Tuning a minibinder against methionine synthase

The starting design is a helical, 76-residue minibinder set against a vitamin B12-independent methionine synthase from the TACK group. All structures and binding effects here are computed predictions, not measurements.

Target: MRSSHVGSYPLEHSQDNMLRAYLDTVSSGISVPPIPQLKSFTEIYLDPLASSGKLRKVKEDRYEALNLDEPVIDLGEVESFLERSKADPRGLRLPVTGPLTLASKVGGEGFMDSMITNKDAVFSFFVPYVRKIVDWASHRGIGYIFVDEPALGLIVGRKILSYSERELIEIYEEIFSEAKSYTGMHVCGRISPLLSDILMRVPAKYLSHEFHDTRENMKSFSREKLEEYDKIISPGVVSAKNPEVESVEEVSSLLREILERFGPRVDLVSADCGFGGLKGLRNSYDISLRKLKLIAEVSSSLLKSS

Starting binder: GIDEEELRELIVELFRNPRSDDVIDELTERYGLDAVKVAFNVAHEMIVKGGFSAEEIIERAYEAAKEFVRRKRRRQ

Co-folded model of the target and the binder:
Amino acid sequence: MRSSHVGSYPLEHSQDNMLRAYLDTVSSGISVPPIPQLKSFTEIYLDPLASSGKLRKVKEDRYEALNLDEPVIDLGEVESFLERSKADPRGLRLPVTGPLTLASKVGGEGFMDSMITNKDAVFSFFVPYVRKIVDWASHRGIGYIFVDEPALGLIVGRKILSYSERELIEIYEEIFSEAKSYTGMHVCGRISPLLSDILMRVPAKYLSHEFHDTRENMKSFSREKLEEYDKIISPGVVSAKNPEVESVEEVSSLLREILERFGPRVDLVSADCGFGGLKGLRNSYDISLRKLKLIAEVSSSLLKSS
Amino acid sequence: GIDEEELRELIVELFRNPRSDDVIDELTERYGLDAVKVAFNVAHEMIVKGGFSAEEIIERAYEAAKEFVRRKRRRQ
Repeated sequence: MRSSHVGSYPLEHSQDNMLRAYLDTVSSGISVPPIPQLKSFTEIYLDPLASSGKLRKVKEDRYEALNLDEPVIDLGEVESFLERSKADPRGLRLPVTGPLTLASKVGGEGFMDSMITNKDAVFSFFVPYVRKIVDWASHRGIGYIFVDEPALGLIVGRKILSYSERELIEIYEEIFSEAKSYTGMHVCGRISPLLSDILMRVPAKYLSHEFHDTRENMKSFSREKLEEYDKIISPGVVSAKNPEVESVEEVSSLLREILERFGPRVDLVSADCGFGGLKGLRNSYDISLRKLKLIAEVSSSLLKSS
Repeated sequence: GIDEEELRELIVELFRNPRSDDVIDELTERYGLDAVKVAFNVAHEMIVKGGFSAEEIIERAYEAAKEFVRRKRRRQ
């Protein structure tokens, strides 16, 4: 089986550290390394909108709308990384923050007062923005494009926002409509049966979810449904929040259980989430690399069930 | 005062139940919609930041909702 990583590392943001994180990830044996994320995954995509005058940044990870007429992308940081690393983009994963999660950081004092509550703004600005990013990455030849959408876990099955299931699926249909790359969805946390049903209908091949700290997620998916909708689980097999590094035996046992349940519908074995949540802990980057080496070792040594 | 055990139980149900519309209605009726918003705002922020267990997220969401309701009732 191949291995991957969701994207974030507990390192200070710089081009040098992006290159360092990439090289260390490859040296750890990871098959499909991400383009490293070294700052908030929402700030990565919202700060360029602030620089272009569409938003005004009001504090860390919070923005106000100034002009939501036409989104403009700026992926110069990604282009600079590709030039410096000399990585073959076909072997890379670009994590892209989903439009609901981006909208949740714009306007008001928090999630429930943000632009996520403004369906027109989401469909007319944030969906087109994320689509432009995905289209750019696909054209640039980046092999894997994963949309990270934690907001889905909070809104599905709850009437706090006015999105229908059809409308939620349409968001990702639009975002991936012209992508030539392999596409995926990453949603951290617990995946309800209802959210799983929605994810089966999103036009993304890979479903990246945590199974180490959230074992119940195994019950939200079935080999039968994965086969029916042509999906592949990209399972998290180490904690992204507990700094204790798992044993080979523990991770092997979990991955065997995942393979027994899903058969050949498993690839791109990863951590539960990105490692940005370890920020502030002593030795957090070293811990992150040790977990990546462990993932790579276990995933390369286990045979898929058929 | 506030029935803290009731509020905690409703907040736990809100986040653990995949269909929690009845819980949202009950929280809104007893404590106001803004208390529900506060709970979701805290939960979302912690999920996006990462590094928190479900139990930590629920506890922090509960504490924020409790503090909000206490402040609002003192102003009245």

The binder's third helix supplies much of the interface. Its K37, F40 and N41 gather around target M112, while H44, I47 and V48 meet a largely hydrophobic patch including target F41, F111, P150 and L154. Its first two helices and their connecting loop hold target R158 through I160. Mutations always refer to the binder.

The first variant is I47V+V69L. Binder I47 rests against target P150 and L154, while V69, in helix 4, has no lasting target contact. We'd expect stronger binding than the starting design's, so this becomes the current lead. V47 keeps both partners, and binder R19 gains a salt bridge to target E165. The smaller valine may let the helix settle differently, but neither mutation can be credited alone.

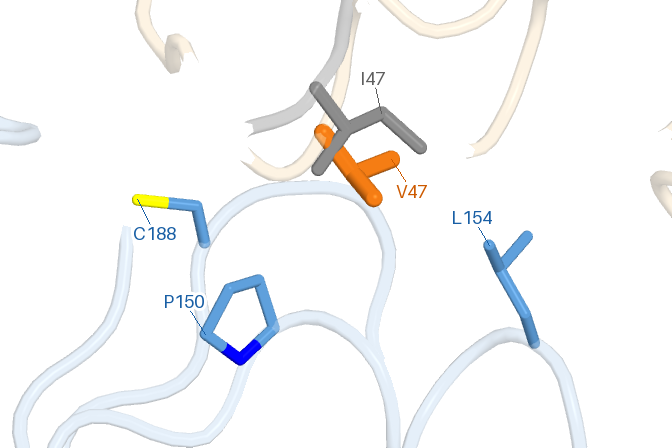
I47V beside target P150, L154 and C188, with the old side chain gray, the new one orange and target residues blue. Dashes in these pictures mark polar contacts in a single prediction; the text goes by what most predictions agree on, which may be fewer bonds.

L14Q+V36F changes a helix 1 leucine whose backbone hydrogen-bonds to target R158 and a helix 3 valine that grazes target M112. Predicted affinity declines sharply, and the lead stands. No reliable bound arrangement emerges. A polar glutamine or a bulky ring could disturb the binder's own packing.

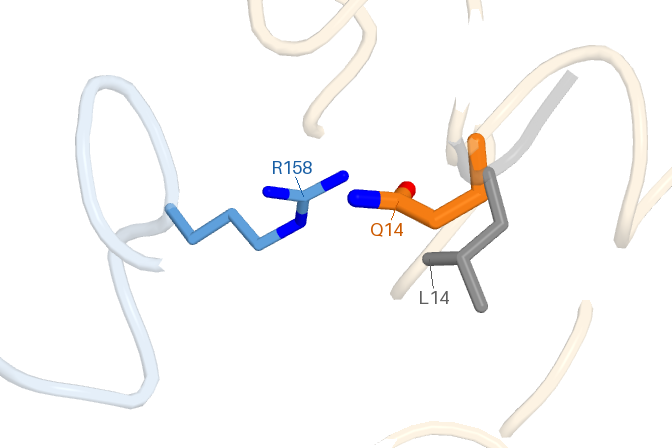
L14Q beside target R158.

In R19K+H44N, the original loop arginine pairs with target E165 and lies against L194. The histidine hydrogen-bonds to target S104 and contacts K105, F111 and L154. Modelled engagement likely fades relative to the lead. K19 loses the salt bridge, while N44 hydrogen-bonds to target S104 and K105. Asparagine may fill the site less well than a ring, though either mutation could be responsible.

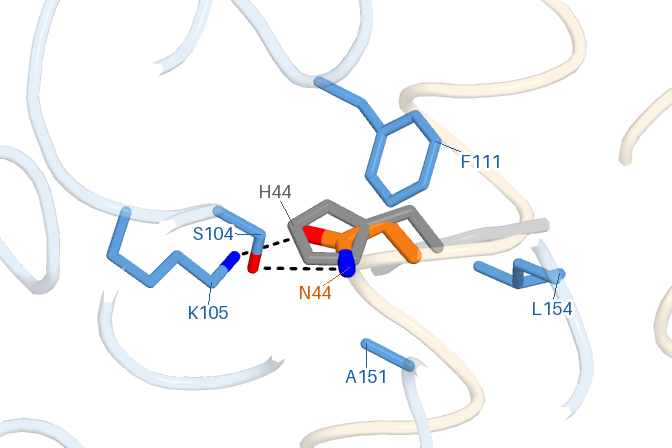
H44N among target S104, K105, F111, A151 and L154.

D21Q+G50M alters a helix 2 aspartate that touches target R158 and hydrogen-bonds to the K159 backbone, plus a loop glycine near target C188 and C273. Introducing the pair greatly decreases predicted affinity. M50 reaches target F41 and C273, but Q21 loses the hydrogen bond, and salt bridges to target E165 and K241 disappear. Glutamine may be too long, or methionine may distort the loop.

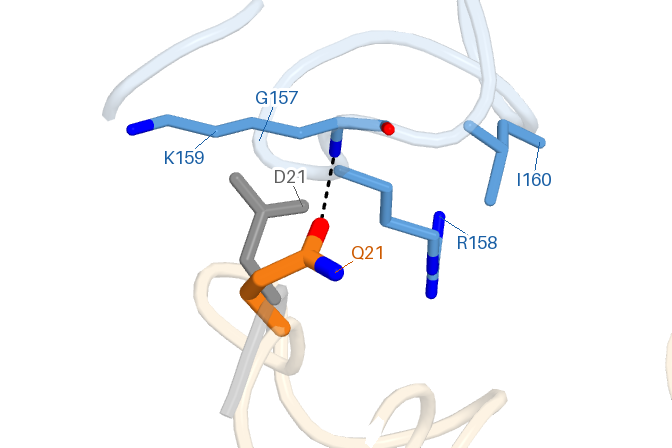
D21Q beside target G157, R158, K159 and I160.

H44F+V48L replaces the histidine bonded to target S104 and, one turn along, a valine lying against target F41 and K105. In the prediction, this variant may well bind less tightly than the lead. L48 contacts target F41 and P150. F44 occupies the histidine's patch but cannot hydrogen-bond to target S104, which is one possible cost.

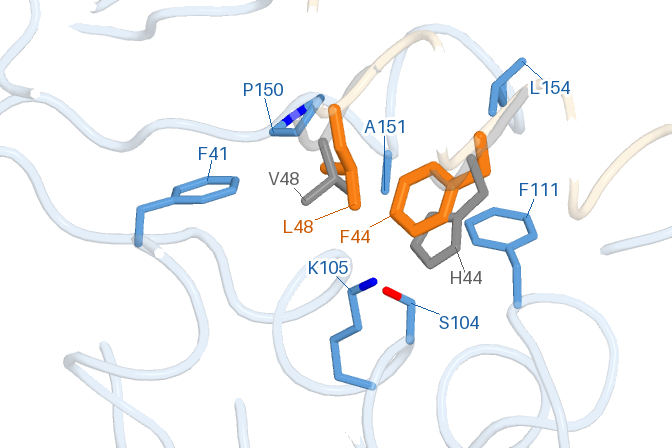
H44F+V48L among target F41, S104, K105, F111, P150, A151 and L154.

L14R+H44Y revisits the residues that hydrogen-bond to target R158 and S104. This binder is predicted to bind far more weakly than the lead. Its placement is too uncertain to read contacts from, so the effects of the added charge and the larger ring cannot be separated.

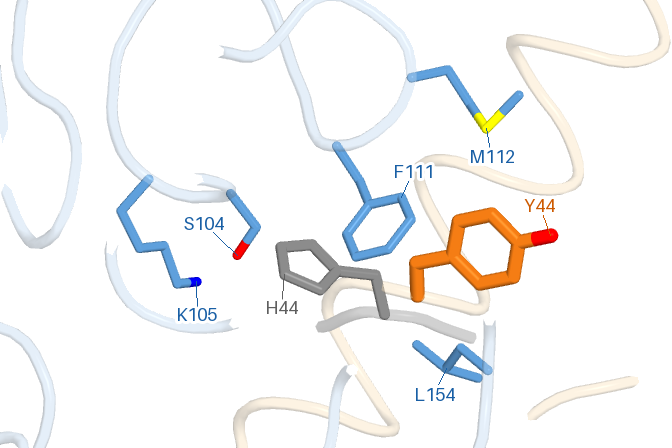
H44Y among target S104, K105, F111, M112 and L154.

K37D reverses the charge of a helix 3 lysine that lies on target M112 and forms a salt bridge with D113. We'd expect much weaker binding than the lead's. D37 still touches target M112 and hydrogen-bonds to its backbone, but the salt bridge is gone, and binder V47 slips off target L154. Replacing an attractive pair with two neighboring negative charges probably explains the loss.

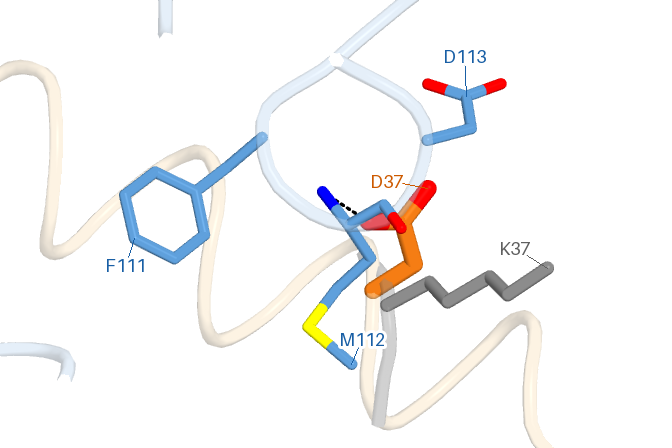
K37D beside target F111, M112 and D113.

A43Q enlarges a helix 3 alanine that only brushes target L154. Computed affinity declines steeply, and the binder finds no dependable position. There may be too little room here for a long polar side chain.

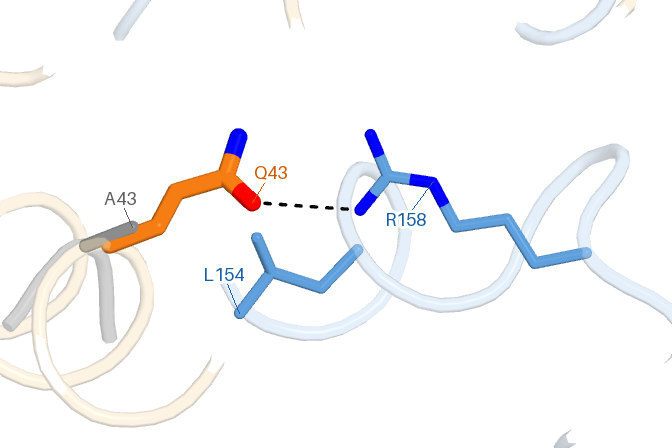
A43Q beside target L154 and R158.

G50F+G51Q adds side chains to two loop glycines. The first skims target C188 and C273, the second target E210, D213, K241 and C273. Predicted engagement likely fades. Q51 settles against target C188 and C273, while F50 scarcely reaches target K241. The loop may need backbone angles that glycine adopts most easily.

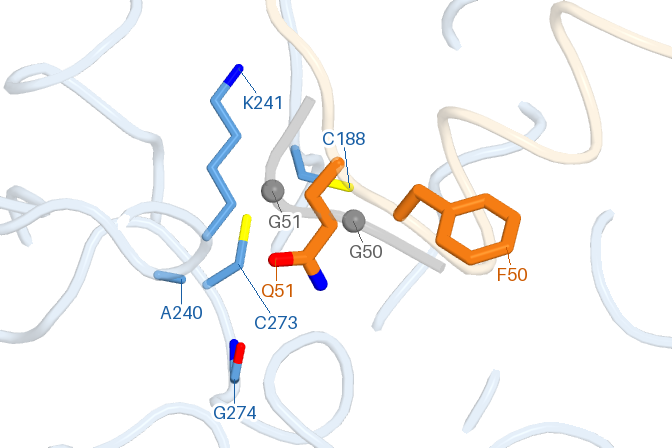
G50F+G51Q near target C188, A240, K241, C273 and G274.

G50I+A54S changes the glycine near target C188 and C273, along with a helix 4 alanine that lightly touches target R190. Introducing them lowers predicted affinity greatly, leaving no trustworthy complex. Branched isoleucine might strain the loop, consistent with the other position 50 variants, although each carries a second mutation.

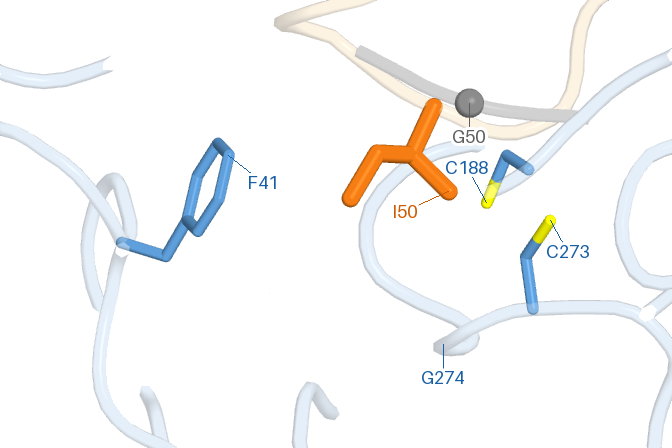
G50I near target F41, C188, C273 and G274.

F15Q+K37N replaces a helix 1 ring in faint contact with target L154, R158 and R190, and the lysine paired with target D113. As modelled, this variant may well bind far less tightly than the lead, and its position is unresolved. Asparagine cannot make the salt bridge, and losing the ring may also loosen the binder's core.

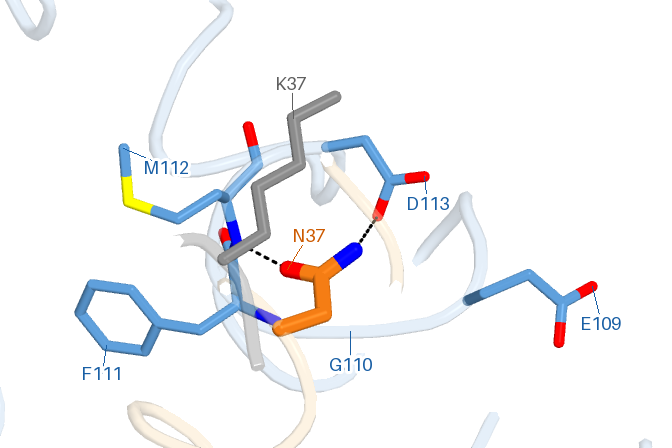
K37N beside target E109, G110, F111, M112 and D113.

Next is R16N+H44Y. Binder R16, in helix 1, pairs with target E216 and makes a backbone hydrogen bond to the like-charged target R190, while binder H44 bonds to target S104. This binder is expected to bind more weakly than the lead. N16 retains only a glancing contact with target R190, and the salt bridges to target E216 and E165 vanish. Y44 still hydrogen-bonds to target S104, so keeping that bond does not guarantee a favorable prediction.

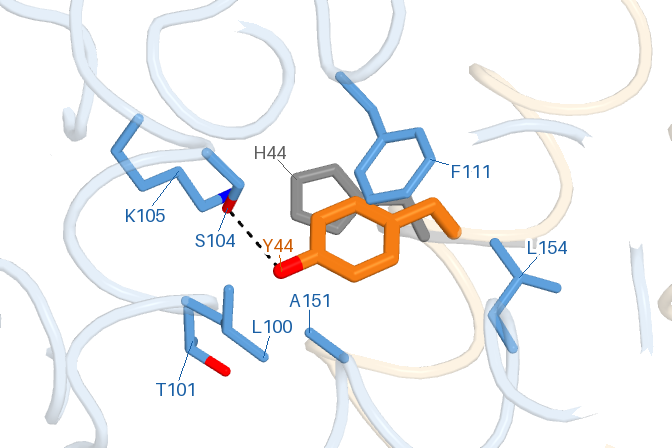
H44Y among target L100, T101, S104, K105, F111, A151 and L154.

V48L now appears alone, on a lead that still carries only I47V+V69L. The valine touches target F41 and K105. We'd expect stronger binding, and the mutation joins the current lead. Leucine keeps both partners and adds target T101 and P150, probably filling the patch more completely. This points to H44F as the liability in H44F+V48L.

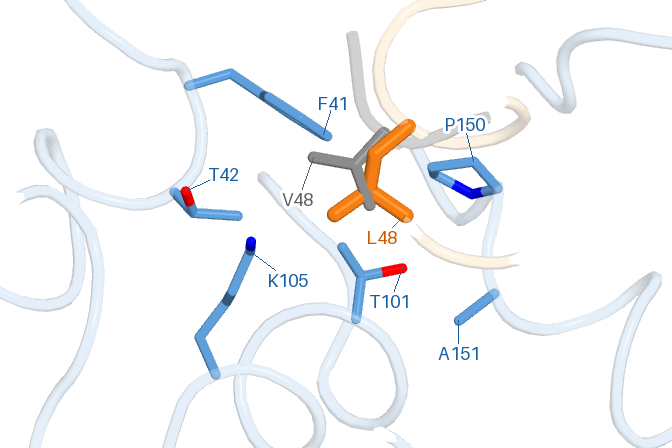
V48L among target F41, T42, T101, K105, P150 and A151.

R19E+I58A reverses the charge of the arginine contacting target E165 and L194, and trims a helix 4 isoleucine with no stable target contact. Predicted affinity improves, and both mutations are carried forward. E19 stays against target L194 but gives up the salt bridge, which therefore seems dispensable. The contacts do not explain the gain.

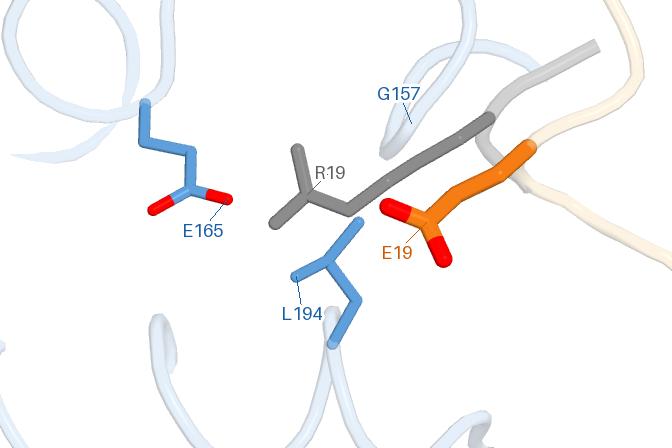
R19E near target G157, E165 and L194.

Y62V shrinks another helix 4 residue with no persistent target contact. Modelled engagement likely remains steady, so the lead is kept. Valine also stays clear of the target, which fits the neutral outcome.

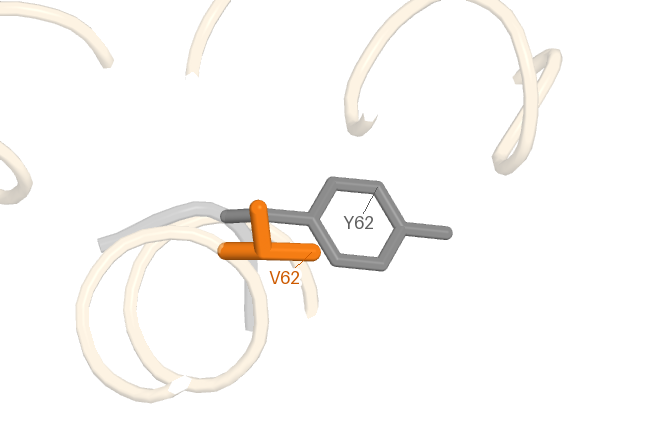
Y62V, with no target residue close enough to draw.

D21N neutralizes the aspartate that now lies against target R158 and I160 and hydrogen-bonds to the K159 backbone. Introducing it leaves predicted affinity about unchanged, and it is not adopted. N21 hydrogen-bonds to the backbones of target G157 and K159. Alongside D21Q+G50M, this suggests that length and hydrogen bonding matter more here than charge.

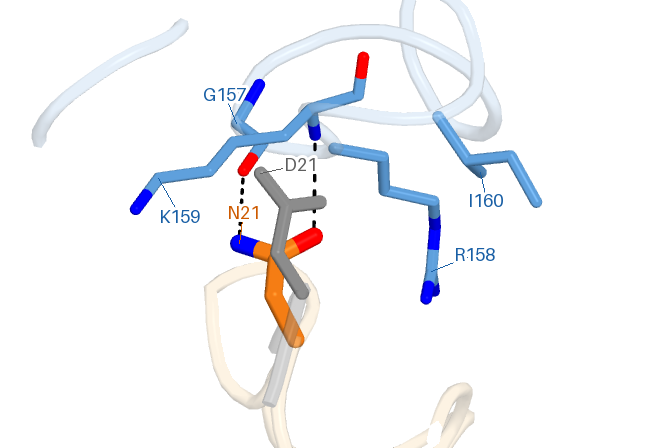
D21N beside target G157, R158, K159 and I160.

The best design overall is R19E+I47V+V48L+I58A+V69L. It has a confidently modelled interface and is predicted to bind far better than the start.

Final binder: GIDEEELRELIVELFRNPESDDVIDELTERYGLDAVKVAFNVAHEMVLKGGFSAEEIAERAYEAAKEFLRRKRRRQ

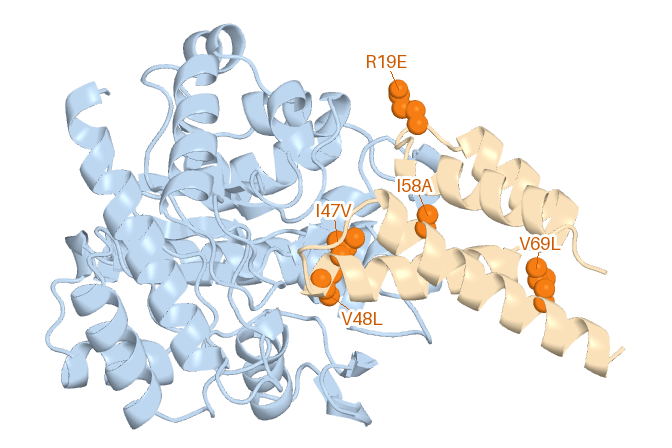
The final complex, with the target pale blue, the binder pale orange and side chains that differ from the start as orange spheres.

The predictions favor an interface carried by binder helix 3. It wants a positive K37 opposite target D113, H44 bonding to target S104 while fitting against F111 and L154, and leucine at 48 reaching target F41, T101, K105 and P150. A compact hydrophobic residue suits position 47. Binder F40 and N41 also hold target F111, though neither is varied.

Around that helix, the predictions favor a short hydrogen-bonding residue, aspartate or asparagine, at binder position 21, and tolerate glutamate at 19 and substitutions at 58, 62 and 69. They argue most directly against aspartate at 37, glutamine in place of the small A43, and phenylalanine at 44. With less certainty, because the mutations come in pairs, they also favor keeping binder L14, F15, R16 and V36, and leaving G50 and G51 free of bulky side chains.